Designing a minibinder for a GIY-YIG nuclease family protein

The target is a GIY-YIG nuclease family protein from Bacteroidota.

Target sequence: MRQYNFFTYILTNHDRTVLYTGVTKDLEIRLIQHYFGSDNKDSFTAKYKCFYLVWFERHQYVQHAIDKEKQIKGLSRNKKIAMIEAENKNWTFLNKEIMEWPPIDPRADSSLRSE

Starting binder sequence: HKLSKKEKKRAKQFAKDVELFKQLHQVWEDADDAIDEPDPEKIKKLLKNIKKRLIALKKKSKQFPEIKPLTNVVIRKTEKLIKVAEAKVKKAEQ

Here is the predicted structure of the unmutated complex.
């Protein structure tokens, strides 16, 4: 058994109007990856600037995290909102609870807009 | 929305930041894959390459102080994976 935890997570943009659901074996690295994006600027999170963590759930087994992701992706928007608000009523960006985020100066980085 | 001259300069620097991160991320991925490699002789060969690349990228990252908290996370996690892979090789060599 590997020592990694698995995470199902939800990102949003600064205005909290777009939601992205994902699974990862390393939430810290995945958040950094979303921040920098891929070379493909058409990827969903880079395109919509969905860098802000608003919900996550740890799972011991990868299949449980995948099953949760499928469940969330099948929810209506209103049900996703209700799920997020049950644990994060104020839609606080949780990135700094996972790591030092934004790391240095988010206002100086064009990918982290202040709206 | 058109970018100002200052914003264009920052976007060029961000592209360099992205390139460094992509190189570090690939080394992390390779280290993560090495842990799951069943053949310890293959792990040993992979680690030689991974360690060399990590050393070079750690030196390069000193030129990127603004993203150091992010690159340090990747570097630290990669170093942990290397130690795990090394322990597997040591156990197999008895």

All structures and outcomes below are computed predictions, plausible but not checked by measurement.

1. Is the binder with F14→H, V18→R and F21→I expected to be weaker or stronger than the starting design? Prediction: Much weaker. Binder position 14 leaves target Y35, F36 and S111 for R107. The arginine at 18 keeps target F36 and reaches G37 and S38, while the isoleucine at 21 keeps I32 and F36 but trades Q33 for S38. A less hydrophobic cover for target F36 may be the cost, though no single replacement can be blamed. The starting design remains the incumbent, the best so far.

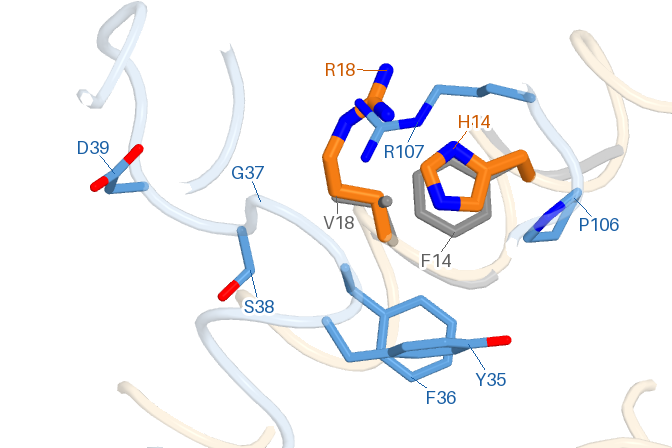
F14→H and V18→R near target Y35, F36 and R107, with old side chains gray, new ones orange and target residues blue. Throughout, dashed lines are the polar contacts of just the one model drawn; only those that persist from model to model count as bonds in the text.

2. Does K77→L enhance modelled binding to the target? Prediction: No, it is greatly diminished. In the incumbent, K77 of helix 3 lies against target I29 and forms salt bridges with D26 and E28. The leucine design cannot be placed on the target with confidence, probably because an uncharged side chain leaves those acids without their partner. The lysine stays.

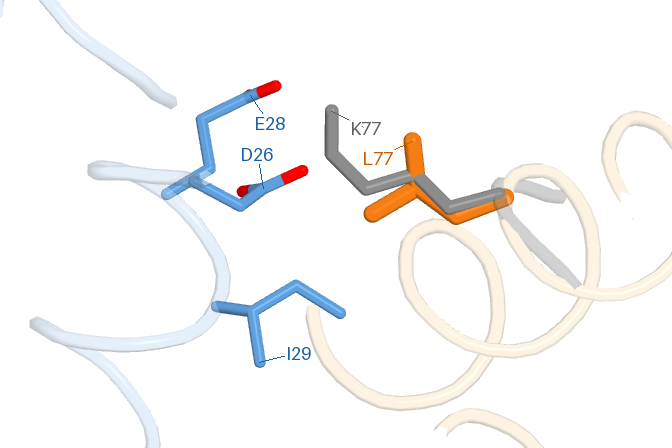
K77→L, laid onto the earlier design's pose, beside target D26, E28 and I29.

3. What do R10→K, I67→V and P69→I do to predicted affinity? Prediction: They leave it about the same. Binder position 10 gives up a glancing contact with target D109, the smaller valine at loop position 67 still meets target F36, and position 69 moves from target P103 to E100. These modest changes seem tolerated, but none is carried forward.

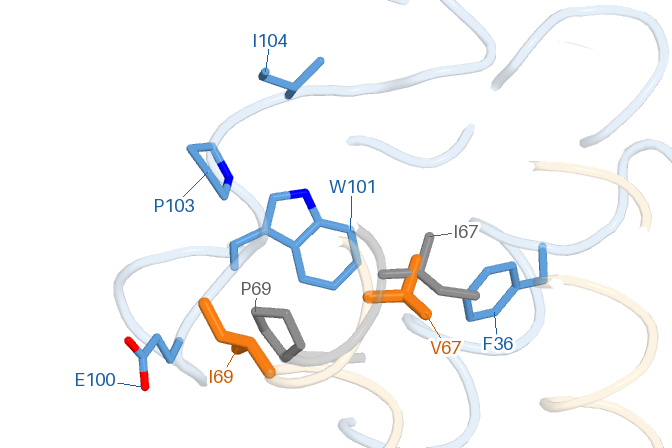
P69→I and I67→V near target F36, E100 and P103.

4. Where does F14→N belong in the predictions: stronger binder, weaker binder or no change? Prediction: Weaker binder. The phenylalanine in helix 1 rests against target Y35, F36 and S111. Asparagine makes no lasting contact, and binder W28 also loses target K25. In this pose, the ring appears to supply useful packing that a small polar group cannot. F14 stays.

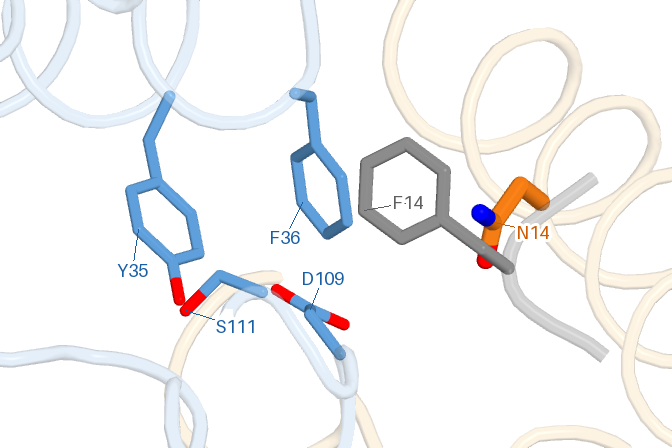
F14→N near target Y35, F36 and S111.

5. How does the design with F21→W, I55→K and E66→R compare with the incumbent? Prediction: It probably outperforms the incumbent. Tryptophan in helix 1 keeps the phenylalanine's contacts with target I32, Q33 and F36, adds I29, and hydrogen bonds to S38. Binder position 55 in helix 2 stays off the interface, and loop position 66 merely brushes target P102 instead of I104. The larger ring, with its hydrogen bond donor, is a plausible cause, but it is not tested alone. All three replacements enter the new incumbent.

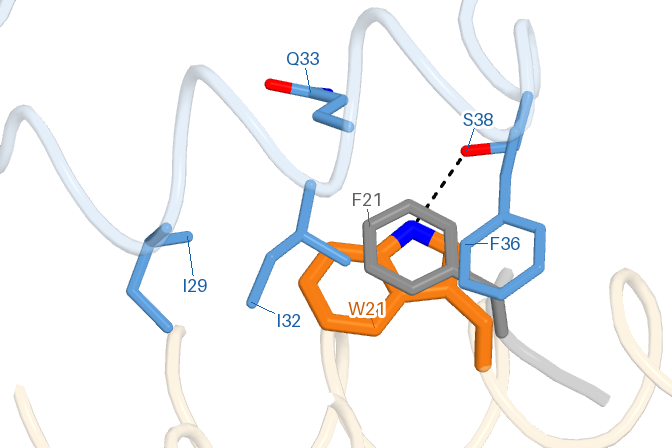
F21→W among target I29, I32, Q33, F36 and S38.

6. Is P69→Y predicted to improve on the incumbent? Prediction: No, it is a large step backward. Both residues touch target E100 from helix 3, but the binder shifts. Its R66 gains a backbone hydrogen bond with target D105 and a salt bridge with D109, and its I67 reaches target I104. Meanwhile binder D17 loses target F36, and binder L70 loses target Y35 and W101. The bulky ring may force a poorer fit despite the new bonds. Proline stays.

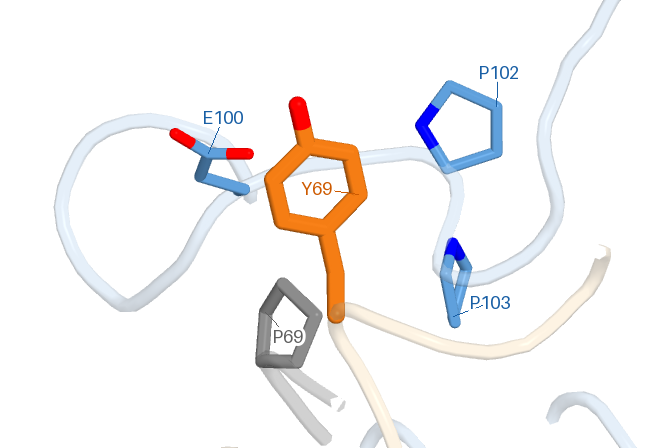
P69→Y beside target E100, P102 and P103.

7. Weaker or stronger in the model: the binder with L70→A? Prediction: Stronger. The leucine in helix 3 contacts target I32, Y35, F36, W101 and P102. Alanine keeps I32 and F36 and, as the pose shifts, meets target P103 and forms a backbone hydrogen bond with it. Binder R66 bonds to the backbone of target D105, and binder F14 and P69 gain target L112 and P103, respectively. Binder D17 loses target F36, and binder V73 loses target M99. A small side chain probably lets the two backbones approach. This design becomes the incumbent.

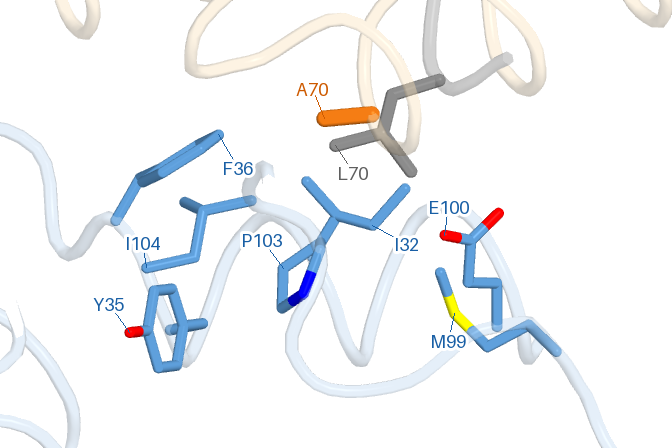
L70→A near target I32, Y35, F36 and P103.

8. Is computed binding enhanced by V84→E? Prediction: No, it is essentially unaltered. The valine in helix 3 has no stable contact, and glutamate only grazes target R2. Binder R10 gains target L112, and binder D36 hydrogen bonds to target Y4, without evident benefit. Position 84 seems too peripheral for the new charge to matter, and valine stays.

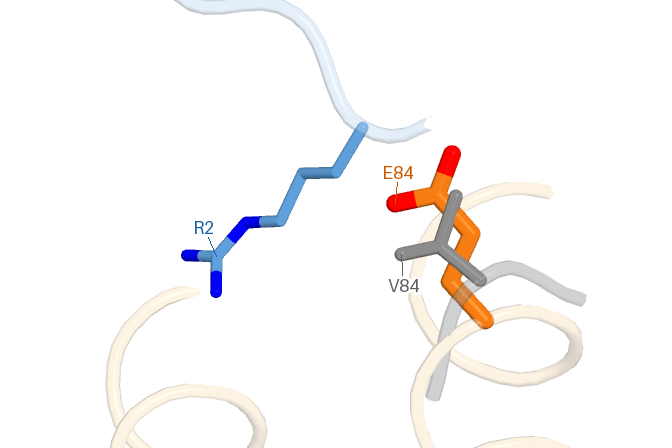
V84→E near target R2.

9. What does F14→A do to expected affinity? Prediction: It leaves it about level. Alanine gives up the ring's contacts with target F36 and L112, while binder P65 gains target A108. Unlike in design 4, losing the ring costs little, perhaps because the altered incumbent depends on it less, although the substitute also differs. The replacement is not kept.

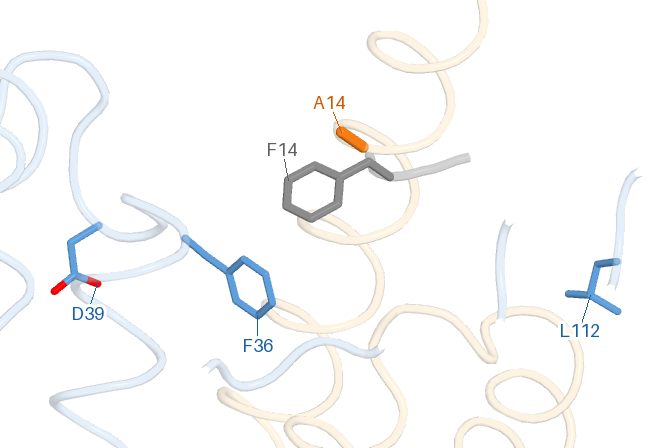
F14→A near target F36, D39 and L112.

10. Do D33→E, V74→N and R76→P give a predicted stronger binder, a weaker binder or no change? Prediction: A much weaker binder. In the incumbent, V74 rests on target I29, R76 forms a salt bridge with target E28, and D33 has no regular partner. The new design has no reliable pose. Lost hydrophobic packing, lost charge pairing and a proline within helix 3 could each contribute. The incumbent stands.

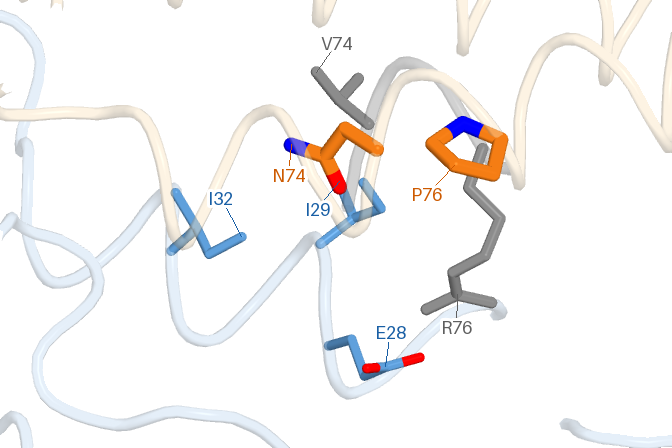
V74→N and R76→P, laid onto the earlier design's pose, near target E28, I29 and I32.

11. How does R66→Q fare against the incumbent? Prediction: It probably matches it. Glutamine touches target D109 instead of A108 and preserves the hydrogen bond with target D105, which joins backbones and so needs no particular side chain. Elsewhere, binder K9, R10 and P65 gain contacts near the target's C terminus, binder F14 loses target L112, and binder D32 loses its backbone hydrogen bond to target R2. Arginine stays.

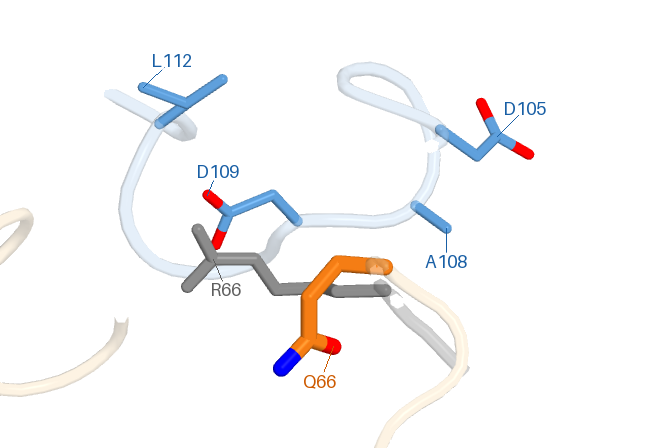
R66→Q near target D105, A108 and D109.

12. Is the design with V18→T, H25→L and R66→D expected to be an improvement? Prediction: No, it falls far behind. Binder V18 sits against target F36, whereas threonine only skims F36 and D39. Position 25 remains in light contact with target I29 and Q33. Aspartate at 66 keeps the backbone bond to target D105 but loses A108, and binder F14 loses target L112. A polar hydroxyl beside target F36 may be to blame, but the replacements are not separated. None is kept.

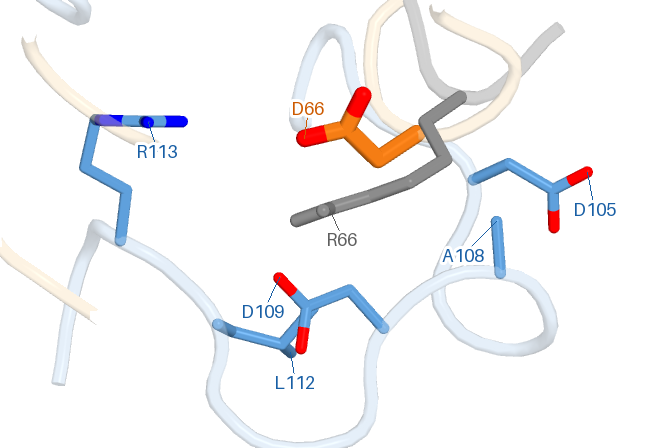
R66→D near target D105, A108, D109 and R113.

13. What does V18→F do to modelled affinity? Prediction: It reduces it. The ring keeps valine's contact with target F36 and extends to G37 and S38. Binder R66 gains a salt bridge with target D109, but binder F14, K22 and V73 lose target L112, S38 and E28, respectively. The extra bulk probably disturbs packing elsewhere, and valine stays.

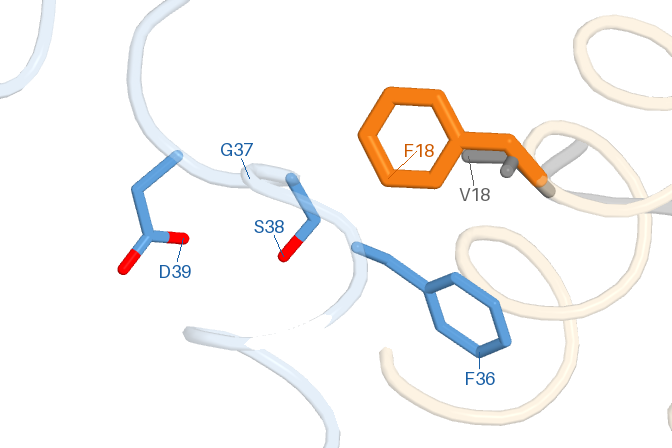
V18→F beside target F36, G37 and S38.

14. Which forecast fits V73→Y, V74→K and R76→Q: stronger binder, weaker binder or no change? Prediction: A far weaker binder. In helix 3 of the incumbent, V73 meets target E28 and I32, V74 meets target I29, and R76 pairs with target E28. The new design finds no convincing placement. Crowding at 73, a charge against a hydrophobic surface at 74 and the missing salt bridge are all possible causes. The incumbent is unchanged.

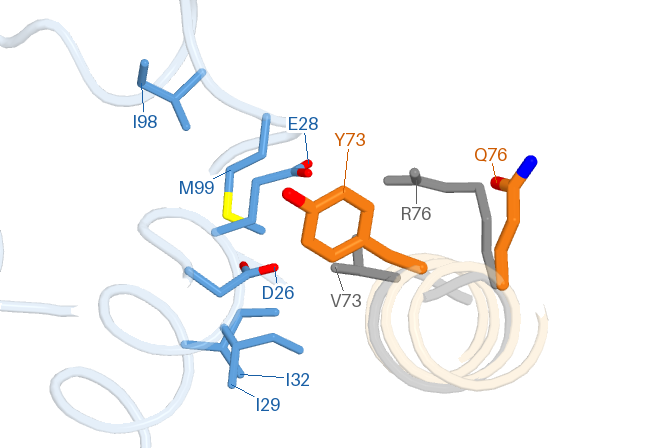
V73→Y and R76→Q, laid onto the earlier design's pose, near target E28, I32 and M99.

15. How does the binder with F14→R, E37→P and R66→D compare with the incumbent? Prediction: It probably performs about as well. Position 14 exchanges target F36 and L112 for a faint contact with Y35, and loop position 37 stays off the interface. Aspartate at 66 retains both target A108 and the backbone bond with D105, though binder V74 loses target I29. Tolerance of R66→D here suggests that it does not explain design 12 by itself. Nothing is carried forward.

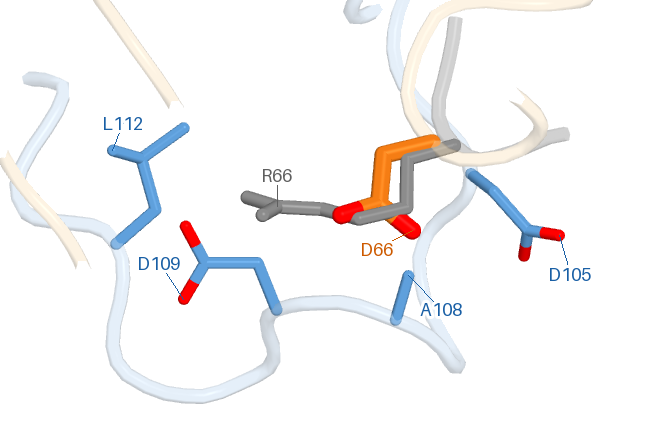
R66→D near target D105, A108, D109 and L112.

16. Would D32→N be a predicted improvement on the incumbent? Prediction: No, it is roughly equal. The aspartate in helix 1 forms salt bridges with target R2 and K25, plus a backbone hydrogen bond to R2. Neutral asparagine retains only the packing against K25. These charge pairs apparently add little, perhaps because water competes for them. Aspartate stays.

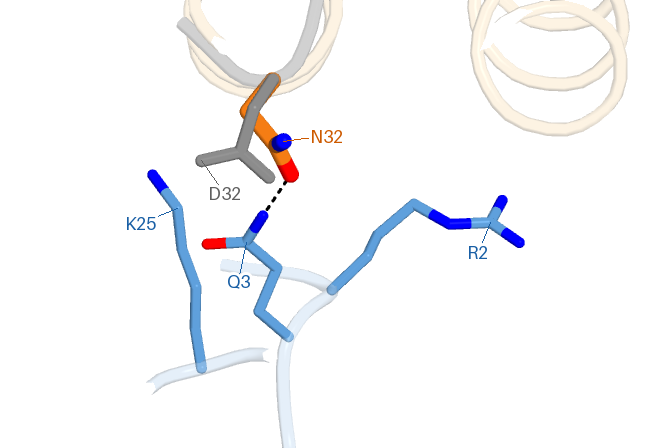
D32→N near target R2, Q3 and K25.

17. Is the binder with D32→V, I67→L and K77→R computed to be weaker or stronger? Prediction: Much weaker. The incumbent's D32 pairs with target R2 and K25, its I67 touches target F36, and its K77 bridges target D26 and E28. No trustworthy pose emerges for the new design, so its contacts cannot explain the result. Arginine keeps the charge at 77 but may fit poorly, and either other replacement could also be responsible. None is kept.

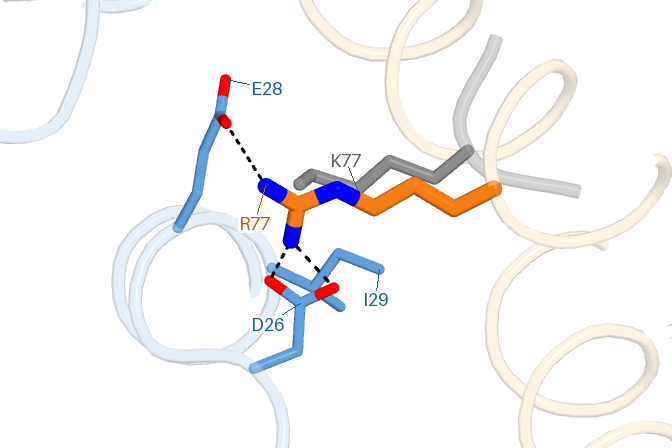
K77→R beside target D26, E28 and I29.

18. Does A70→M enhance predicted binding? Prediction: No, it is diminished. Methionine still touches target I32, F36 and P103, but the backbone hydrogen bond with P103 disappears. Binder F14 also loses target L112, and binder P69 loses target I104. Like the original leucine, the longer side chain probably holds the backbones apart. Alanine stays.

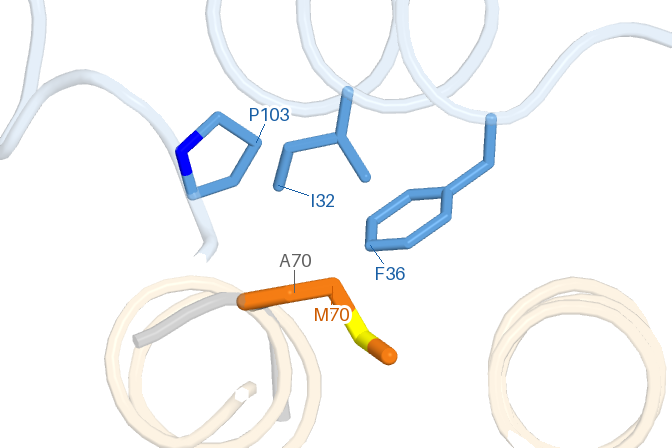
A70→M among target I32, F36 and P103.

The best design overall is design 7, which carries F21→W, I55→K, E66→R and L70→A. It is predicted to bind better than the starting design, and its interface is modelled with confidence.

Final binder sequence: HKLSKKEKKRAKQFAKDVELWKQLHQVWEDADDAIDEPDPEKIKKLLKNIKKRLKALKKKSKQFPRIKPATNVVIRKTEKLIKVAEAKVKKAEQ

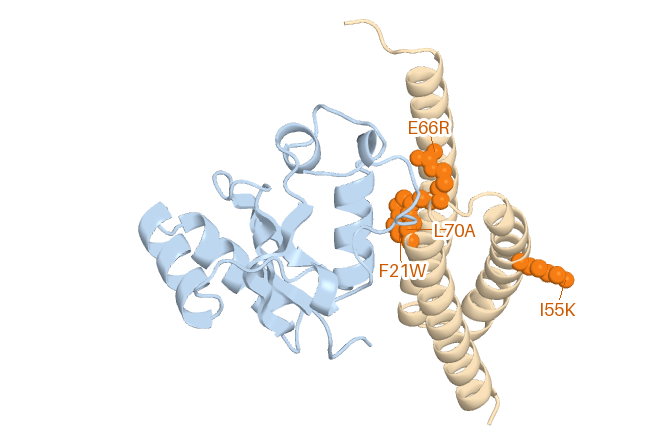
The final complex, with the target pale blue, the binder pale orange and side chains that differ from the start as orange spheres.

The predictions favor a binder whose helices 1 and 3 cover the hydrophobic patch of target I29, I32 and F36 with well-sized side chains. At binder position 18 that means a compact nonpolar valine, and at 21 a large aromatic, with tryptophan favored in the company of two other replacements. Alanine is preferred to leucine or methionine at 70, apparently because it permits a backbone hydrogen bond with target P103. Binder W28, I67, V73 and V74 complete this surface, though none is tested alone.

Beside the patch, the predictions favor lysine at binder position 77, facing target D26 and E28. Binder R76 also pairs with E28, but its separate value is unknown. There is more freedom at binder position 66, whose hydrogen bond uses the backbone, at 84, and at 14 once the final replacements are present. Position 32 tolerates asparagine.

The predictions argue against leucine at binder position 77, long side chains at 70, phenylalanine at 18 and tyrosine at 69. Less directly, the combined replacements warn against polar residues at 18 or 74, a large ring at 73 and proline at 76.